The target is MerR from Enterococcus faecalis: MTTRTNPYDPKNSNLIKIGSNLKRLRNKKKLSIETFSEKVSLSSKSISNYERGLNLISIESIIRIHESGLFEEYNLLDLFQILIIDVFDSSEK

The starting binder is a nanobody, numbered sequentially along its chain: EVQLVESGGGLVQAGGSLRLSCVASGITSDLQLVAWYRQPPGNERDWVATIFDGFTFYADSVKGRFTVSRDNAKNTLYLQMNSLEPEDTATYYCWDFVRNIWGQGTLVTVSS

Structure prediction before any mutation:
């Protein structure tokens, strides 16, 4: 079941989970998609598509979020962990 | 349609090195996000390393010892494992995150 793509592959589920994590980060700052997009220097369309699981967030986008200063409590690796790795590694570590 | 095949596992003495390969077939475009995971016998699967848009990320337990690289001409990712320890014993998998496709794994056994 995990060795190849099939028509019921939950690929959107993985992207949806990443999008949910991004939305959670944005909501922690209480920002609309439009305001968040301006602050991180990305288009509102890009942020919306990421949050809806339609596109995989790029490393360039993660870097822009980091450089925006909105999340001073996190370094770049922290953001990568929160957005990507935590989707697939929920065990305590 | 996409398949990932790991190879290069085997038995190695502590302190030794191995290089694992992950060959992708059925791909007509770049793999955007590929990770190496490992599952020690009787344990949960652990993240090891990721290559994402040409950037590499490593779990703390392997940082400085393991290196991920890519050969785009061969559609192959590599995991170079140095200074191996018995705790590195596991089945190693590569994973295409976007397509949610796992390889079948390659066993690495590190003896003390």
């Amino acid at each position: 079941m995990t060795t190849r793509t099939n028509p019921y592959d939950p690929k959107n589920s993985n992207l949806i989970k990443i999008g949910s994590n991004l939305k959670r980060l944005r909501n922690k700052k209480k920002l609309s998609i439009e305001t968040f997009s301006e602050k991180v220097s990305l288009s509102s369309k890009s942020i919306s598509n990421y949050e809806r699981g339609l596109n995989l967030i790029s490393i360039e986008s993660i870097i822009r979020i980091h450089e925006s200063g909105l999340f001073e409590e996190y370094n770049l690796l922290d953001l990568f962990q929160i957005l990507i790795i935590d989707v697939f590694d929920s065990s305590e570590k | 349609e996409v398949q990932l095949v790991e190879s290069g596992g085997g038995l190695v003495q502590a302190g030794g090195s191995l290089r694992l390969s992950c060959v992708a077939s059925g791909i007509t475009s770049d793999l955007q996000l590929v990770a190496w995971y490992r599952q020690p016998p009787g344990n949960e699967r652990d993240w090891v390393a990721t290559i994402f848009d040409g950037f590499t990320f490593y779990a703390d337990s392997v940082k400085g010892r393991f290196t991920v690289s890519r050969d785009n001409a061969k559609n192959t990712l590599y995991l170079q494992m140095n200074s191996l320890e018995p705790e590195d014993t596991a089945t190693y998998y590569c994973w295409d995150f976007v397509r949610n496709i796992w390889g079948q794994g390659t066993l690495v056994t590190v003896s003390s």

All the structures here are computed, so every effect on binding is a prediction and not a measurement.

What happens if an aromatic ring in the binder's CDR2 gives way to a branched side chain? The swap is F52L, and Phe52 has no contacts we can name, because the model cannot place the starting design reliably on the target. The change is predicted to be harmless. The variant is just as hard to place, so we learn little about the position, and the starting design remains the incumbent.

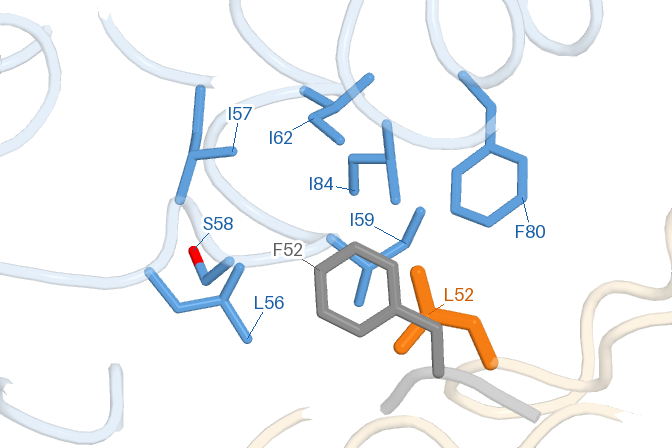
F52L near target Leu56, Ile59, Ile62, Phe80 and Ile84, with the old side chain in gray, the new one in orange and target residues in blue. In every panel, a dashed line is a polar contact in that particular model; the discussion ignores those that don't recur across predictions.

How about a charge in the same loop? F57E replaces Phe57, whose partners are likewise unknown, with glutamate. This design ranks lower and is dropped. Its position on the target is still uncertain, though we can guess that it has lost a useful hydrophobic surface.

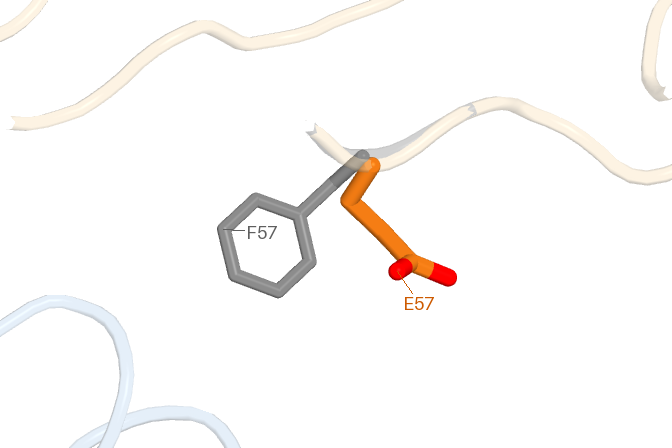
F57E with the designs superimposed and no target residue near enough to draw.

And the opposite exchange, a charge for a ring? D53F removes CDR2's Asp53, which has no established contacts. By the model, the variant is less likely to bind. No dependable pose emerges to explain why, but adding hydrophobic bulk to this loop is evidently no general recipe.

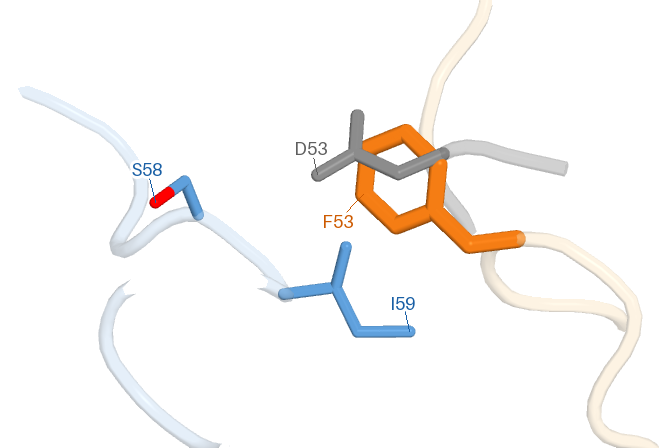
D53F beside target Ser58 and Ile59.

Does flexibility matter in CDR1? L33M trades Leu33, also without known partners, for the unbranched, more pliable methionine. The ranking holds about level, and the binding arrangement stays unresolved. The two side chains are similar in size and hydrophobicity, which may be why the model has no preference. Leucine stays.

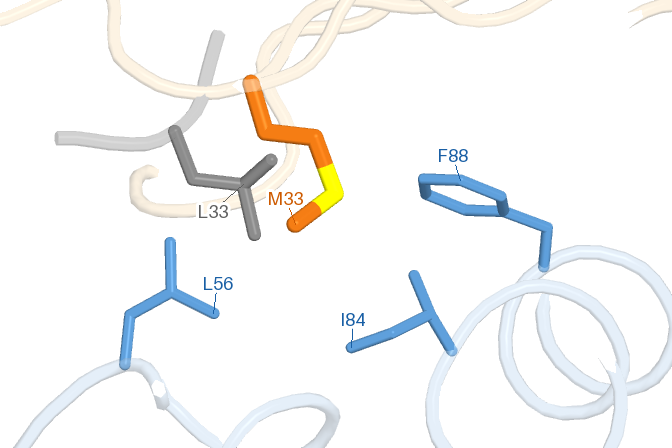
L33M near target Leu56, Ile84 and Phe88.

What does a polar residue do in CDR3? I101N puts asparagine in place of Ile101, for which we have no trustworthy contacts. The predicted interaction is essentially unchanged. Asn101 makes no lasting contact with the target, so its chemistry probably matters little, and the swap is not kept.

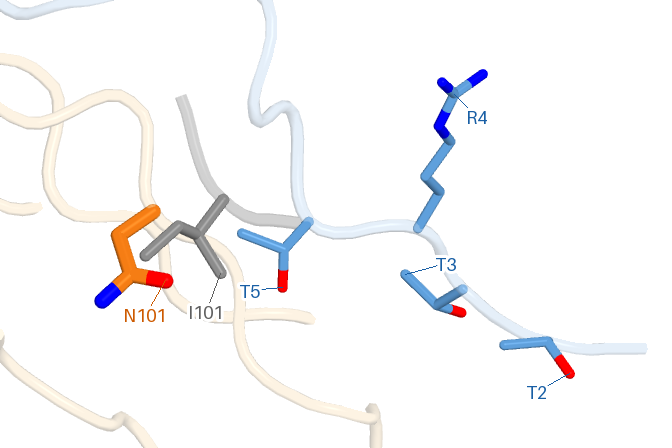
I101N with target Thr2, Thr3, Arg4 and Thr5.

Suppose the smallest residue becomes the largest? G54W introduces tryptophan at Gly54 in CDR2, in a binder that has yet to find a definite site. The swap is predicted to be helpful, and this design becomes the incumbent. We now have a pose to read, with Trp54 resting against the target's Ile59. That contact may contribute, but so may the simple removal of glycine, whose freedom of movement can leave a loop poorly organized. This round cannot separate the two.

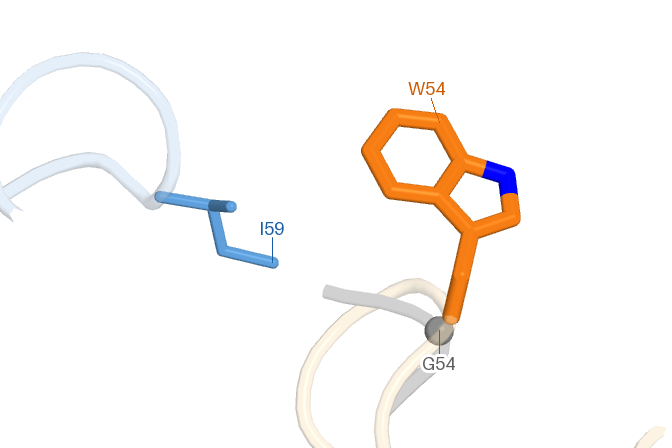
G54W beside target Ile59, with the designs superimposed.

Can position 52 take an acid? In the incumbent, Phe52 nestles against the target's Ile59, Phe80 and Ile84, and F52E puts glutamate there. The modelled interaction gets much weaker, and the binder no longer settles into a clear pose. Burying a carboxylate among hydrocarbon side chains strips away its water and offers no partner in return, which is the likely cost.

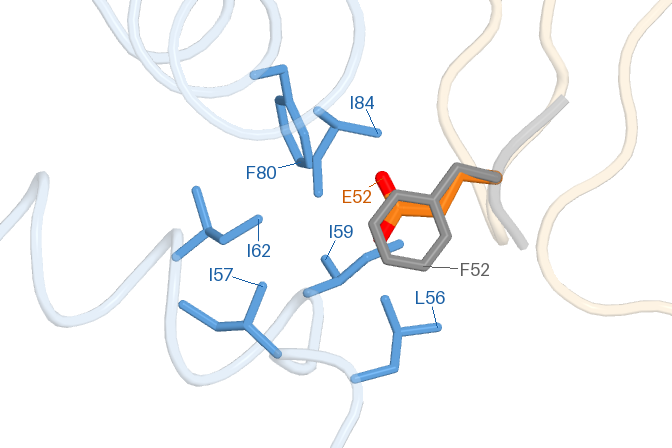
F52E among target Leu56, Ile59, Ile62, Phe80 and Ile84, with the designs superimposed.

What about exchanging the ring in CDR3 for leucine? F97L alters Phe97, which lies against the target's Asn14, Ile18, Val87 and Phe88. The variant ranks about the same and is not adopted. Leu97 still reaches Asn14 and Phe88, and its backbone forms a hydrogen bond with target Asn12. The binder also shifts, so that its Phe52 meets Ile62 and its Asp53 hydrogen-bonds to the backbone of Ile59. These gains may offset the lost contacts with Ile18 and Val87.

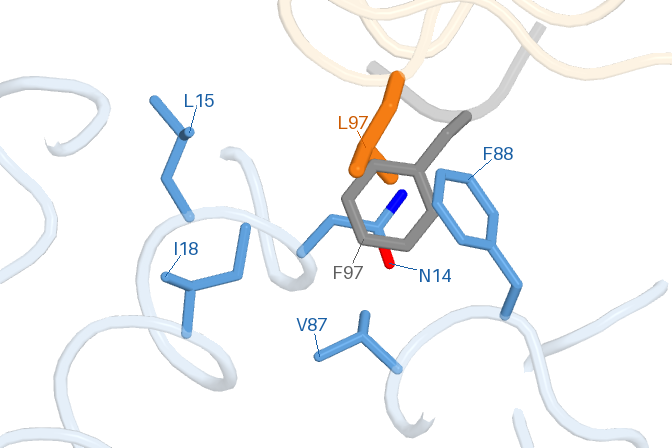
F97L with target Asn14, Leu15, Ile18, Val87 and Phe88.

How does a ring fare two residues farther along? R99F replaces Arg99, which only grazes the target's Thr5. The model finds it harmless, with no gain to justify keeping it. Phe99 merely brushes target Arg4. This position appears to sit at the rim of the interface, where neither side chain has much to hold.

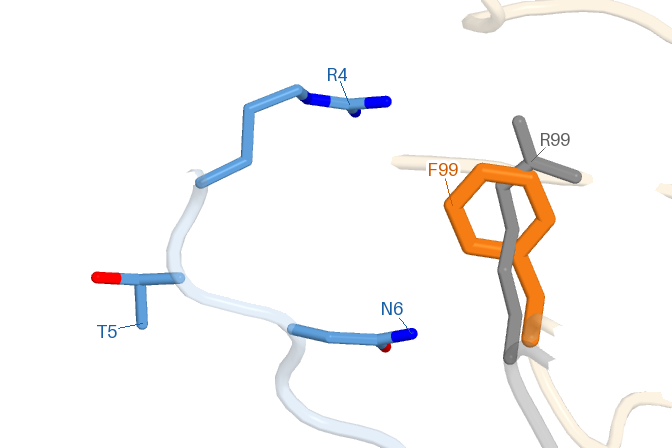
R99F near target Arg4, Thr5 and Asn6.

What does F52L do with Trp54 present? The phenylalanine it removes is now seated against the target's Ile59, Phe80 and Ile84. This time the variant ranks worse, and its placement becomes uncertain. Leucine is hydrophobic but smaller and not flat, so it probably fills the space less well. The same swap may have seemed neutral earlier because there was no settled interface to disturb.

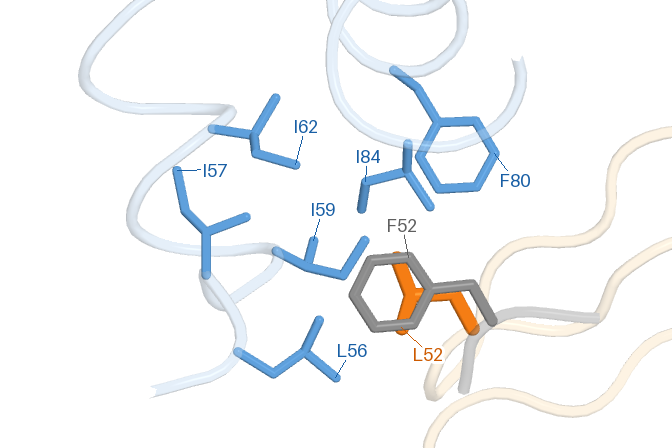
F52L among target Leu56, Ile57, Ile59, Ile62, Phe80 and Ile84.

What if CDR1 acquires an aromatic side chain? Q32F changes Gln32, which makes only a glancing contact with the target's Leu56. Predicted binding neither improves nor declines appreciably, so the incumbent stands. Phe32 does reach target Ile59, but the binder moves and its Leu33 loses touch with Ile84. One hydrophobic contact seems to have been traded for another.

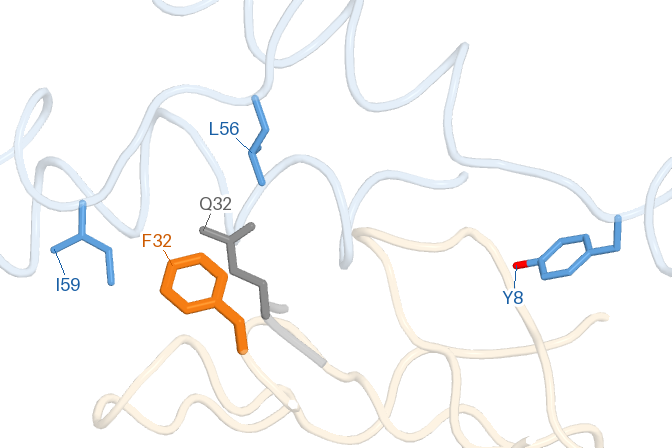
Q32F with target Tyr8, Leu56 and Ile59.

Will an uncharged polar residue serve at position 52? F52N sets asparagine where the ring meets the target's Ile59, Phe80 and Ile84. The design is far less likely to bind, by the model, and has no reliable pose. Charge, then, is probably not the whole story of the glutamate variant. A small amide covers little of this oily surface and finds no hydrogen-bonding partner among those side chains.

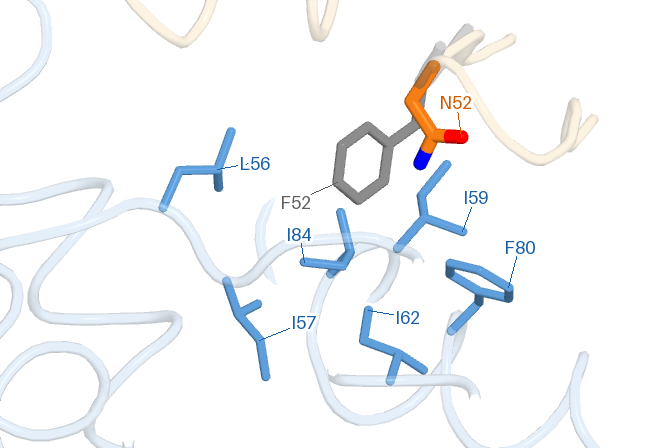
F52N near target Leu56, Ile59, Ile62, Phe80 and Ile84, with the designs superimposed.

How does position 97 respond to a charge? F97D puts aspartate in place of the ring that contacts the target's Asn14, Ile18, Val87 and Phe88. The swap is predicted to be very harmful, and the model can no longer place the binder with confidence. Since leucine is tolerated here, the likely trouble is a short, charged side chain facing a largely nonpolar patch.

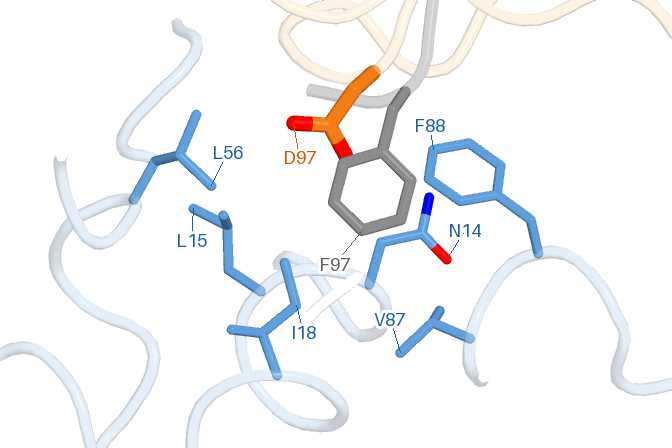
F97D near target Asn14, Leu15, Ile18, Leu56, Val87 and Phe88, with the designs superimposed.

What would a larger ring do at position 52? F52W offers tryptophan to the target's Ile59, Phe80 and Ile84 in place of phenylalanine. It ranks lower, again without a well-defined pose. The indole may be too bulky for the space. With leucine and tryptophan both falling short, and the polar residues much further behind, this site seems to select for shape as well as hydrophobicity. Phe52 stays.

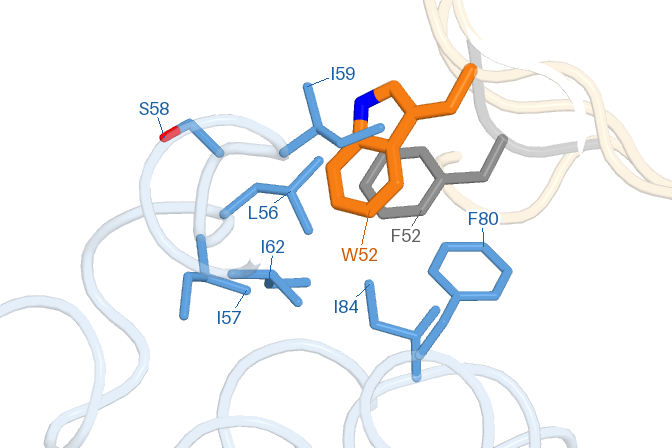
F52W among target Leu56, Ile59, Ile62, Phe80 and Ile84.

How much can a single hydroxyl matter? T50V exchanges it for a methyl group at Thr50, a CDR2 residue lying against the target's Ile85 and Phe88. The modelled interaction gets much stronger, and the variant takes over as the incumbent, carrying both Trp54 and Val50. Valine touches the same target residues, while the binder's Phe52 now also reaches Ile62. Threonine and valine have nearly the same shape, so the likely benefit is that a polar group no longer has to be buried against hydrophobic neighbors.

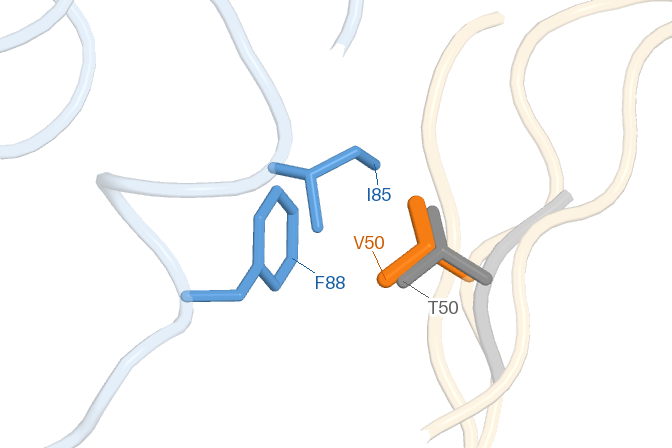
T50V against target Ile85 and Phe88.

What happens if position 57 becomes an amide? F57N removes a ring that leans on the target's Phe80 and Ile85. The design ranks far worse and is discarded. Asn57 has no consistent contact, and the whole binder shifts. Its framework Tyr37 loses both its packing on Phe88 and its hydrogen bond to that residue's backbone, and its Trp47 leaves Ile85. A new contact between binder Phe55 and target Leu77 does not make up for this. Phe57 probably helps hold the binder in register, which would also fit the earlier result with glutamate.

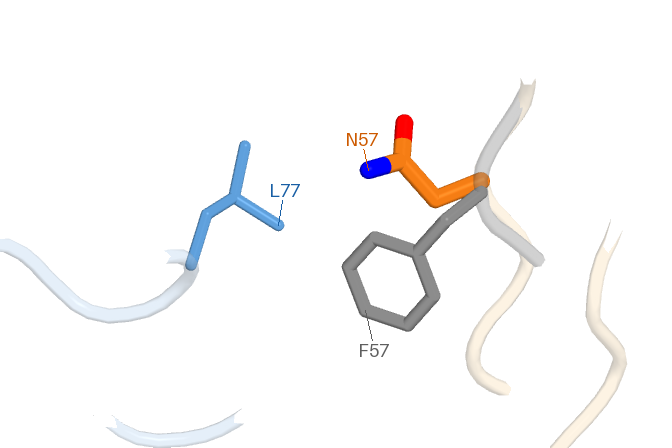
F57N with target Leu77, with the designs superimposed.

And an amide at the base of CDR3? W95N replaces Trp95, which presses against the target's Asn14 and Phe88. This one ranks higher and becomes the incumbent, adding Asn95 to Val50 and Trp54. Asn95 itself keeps no steady hold on the target. The backbone of binder Phe97 gains a hydrogen bond to Asn14, while Phe97 loses contact with Leu15 and binder Tyr37 loses its hydrogen bond to the Phe88 backbone. Removing a bulky ring may let the loop settle more comfortably, but the contacts alone do not explain the gain.

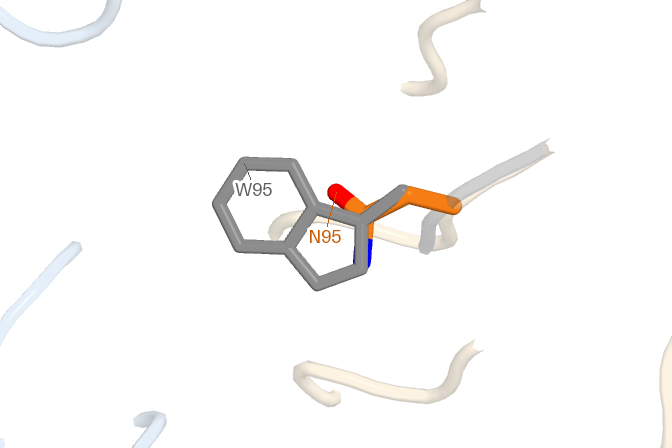
W95N with the designs superimposed and no target residue close enough to show.

What if position 54 is trimmed to a methyl group? W54A takes away the ring that rests on the target's Ile59. The swap is predicted to be harmless, though with no improvement Trp54 is retained. Ala54 makes no persistent contact, so the ring's packing looks dispensable in this design. The earlier gain may have come mostly from replacing glycine, or the later swaps may have made the contact unnecessary.

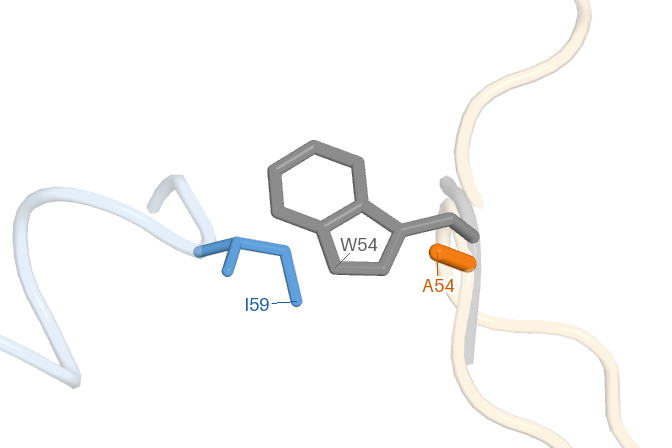
W54A beside target Ile59.

How does valine suit position 97? F97V shortens Phe97, which now touches the target's Asn14, Val87 and Phe88 and hydrogen-bonds to Asn14 through its backbone. The modelled interaction weakens, and the incumbent is kept. Val97 still meets Asn14 and Phe88, but the Val87 contact and the hydrogen bond are gone, and added packing of binder Trp47 on target Asp89 does not compensate. Valine is shorter than leucine and branches next to the backbone, so this position probably needs reach as well as nonpolar character.

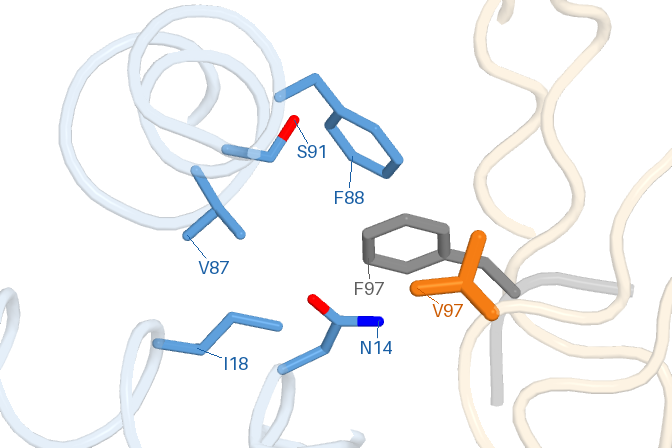
F97V with target Asn14, Ile18, Val87, Phe88 and Ser91.

The best design overall carries T50V/G54W/W95N, ranks far above the start and has a confidently predicted interface: EVQLVESGGGLVQAGGSLRLSCVASGITSDLQLVAWYRQPPGNERDWVAVIFDWFTFYADSVKGRFTVSRDNAKNTLYLQMNSLEPEDTATYYCNDFVRNIWGQGTLVTVSS

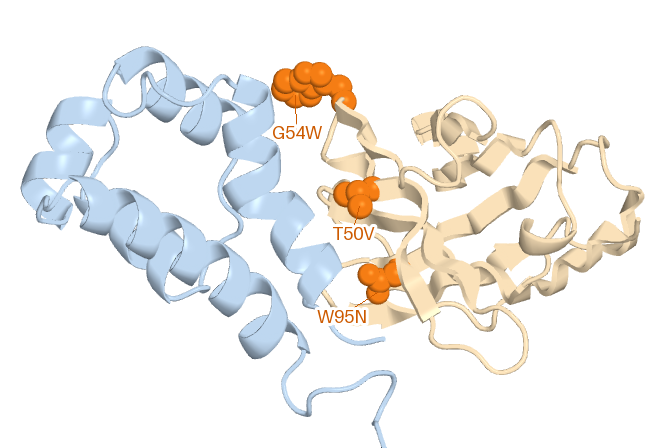
The final complex, with the target in pale blue, the binder in pale orange and the side chains that differ from the start as orange spheres.

So what does this target want from a binder? The predictions favor close-fitting hydrophobic side chains over a mostly helical surface formed by its Ile59, Ile62, Phe80, Ile84, Ile85, Val87 and Phe88. CDR2 carries much of the interface. Phenylalanine is the preferred residue at binder position 52, against Ile59, Ile62, Phe80 and Ile84, and at 57, against Phe80 and Ile85. Position 50 does best with valine facing Ile85 and Phe88. In CDR3, position 97 calls for a nonpolar side chain with enough reach, phenylalanine or leucine, beside target Asn14 and Phe88.

Around this core, the binder's Leu33, Ala35, Tyr37 and Trp47 help enclose target Phe88, its Phe55 covers Ile59 and Phe80, and its Val98 meets Leu15 and Leu56. At the edge, binder Trp47 hydrogen-bonds to Asp89 and binder Asp46 forms a salt bridge with Lys93, although no round tests these polar contacts directly.

The predictions argue against polar or charged residues at binder positions 52, 57 and 97, a hydroxyl at 50, and a change of size in either direction at 52. They also give little reason to add rings indiscriminately. Phenylalanine brings nothing at 32 or 99 and ranks worse at 53 in the starting design, alanine does about as well as tryptophan at 54 in the final design, and asparagine is favored over tryptophan at 95.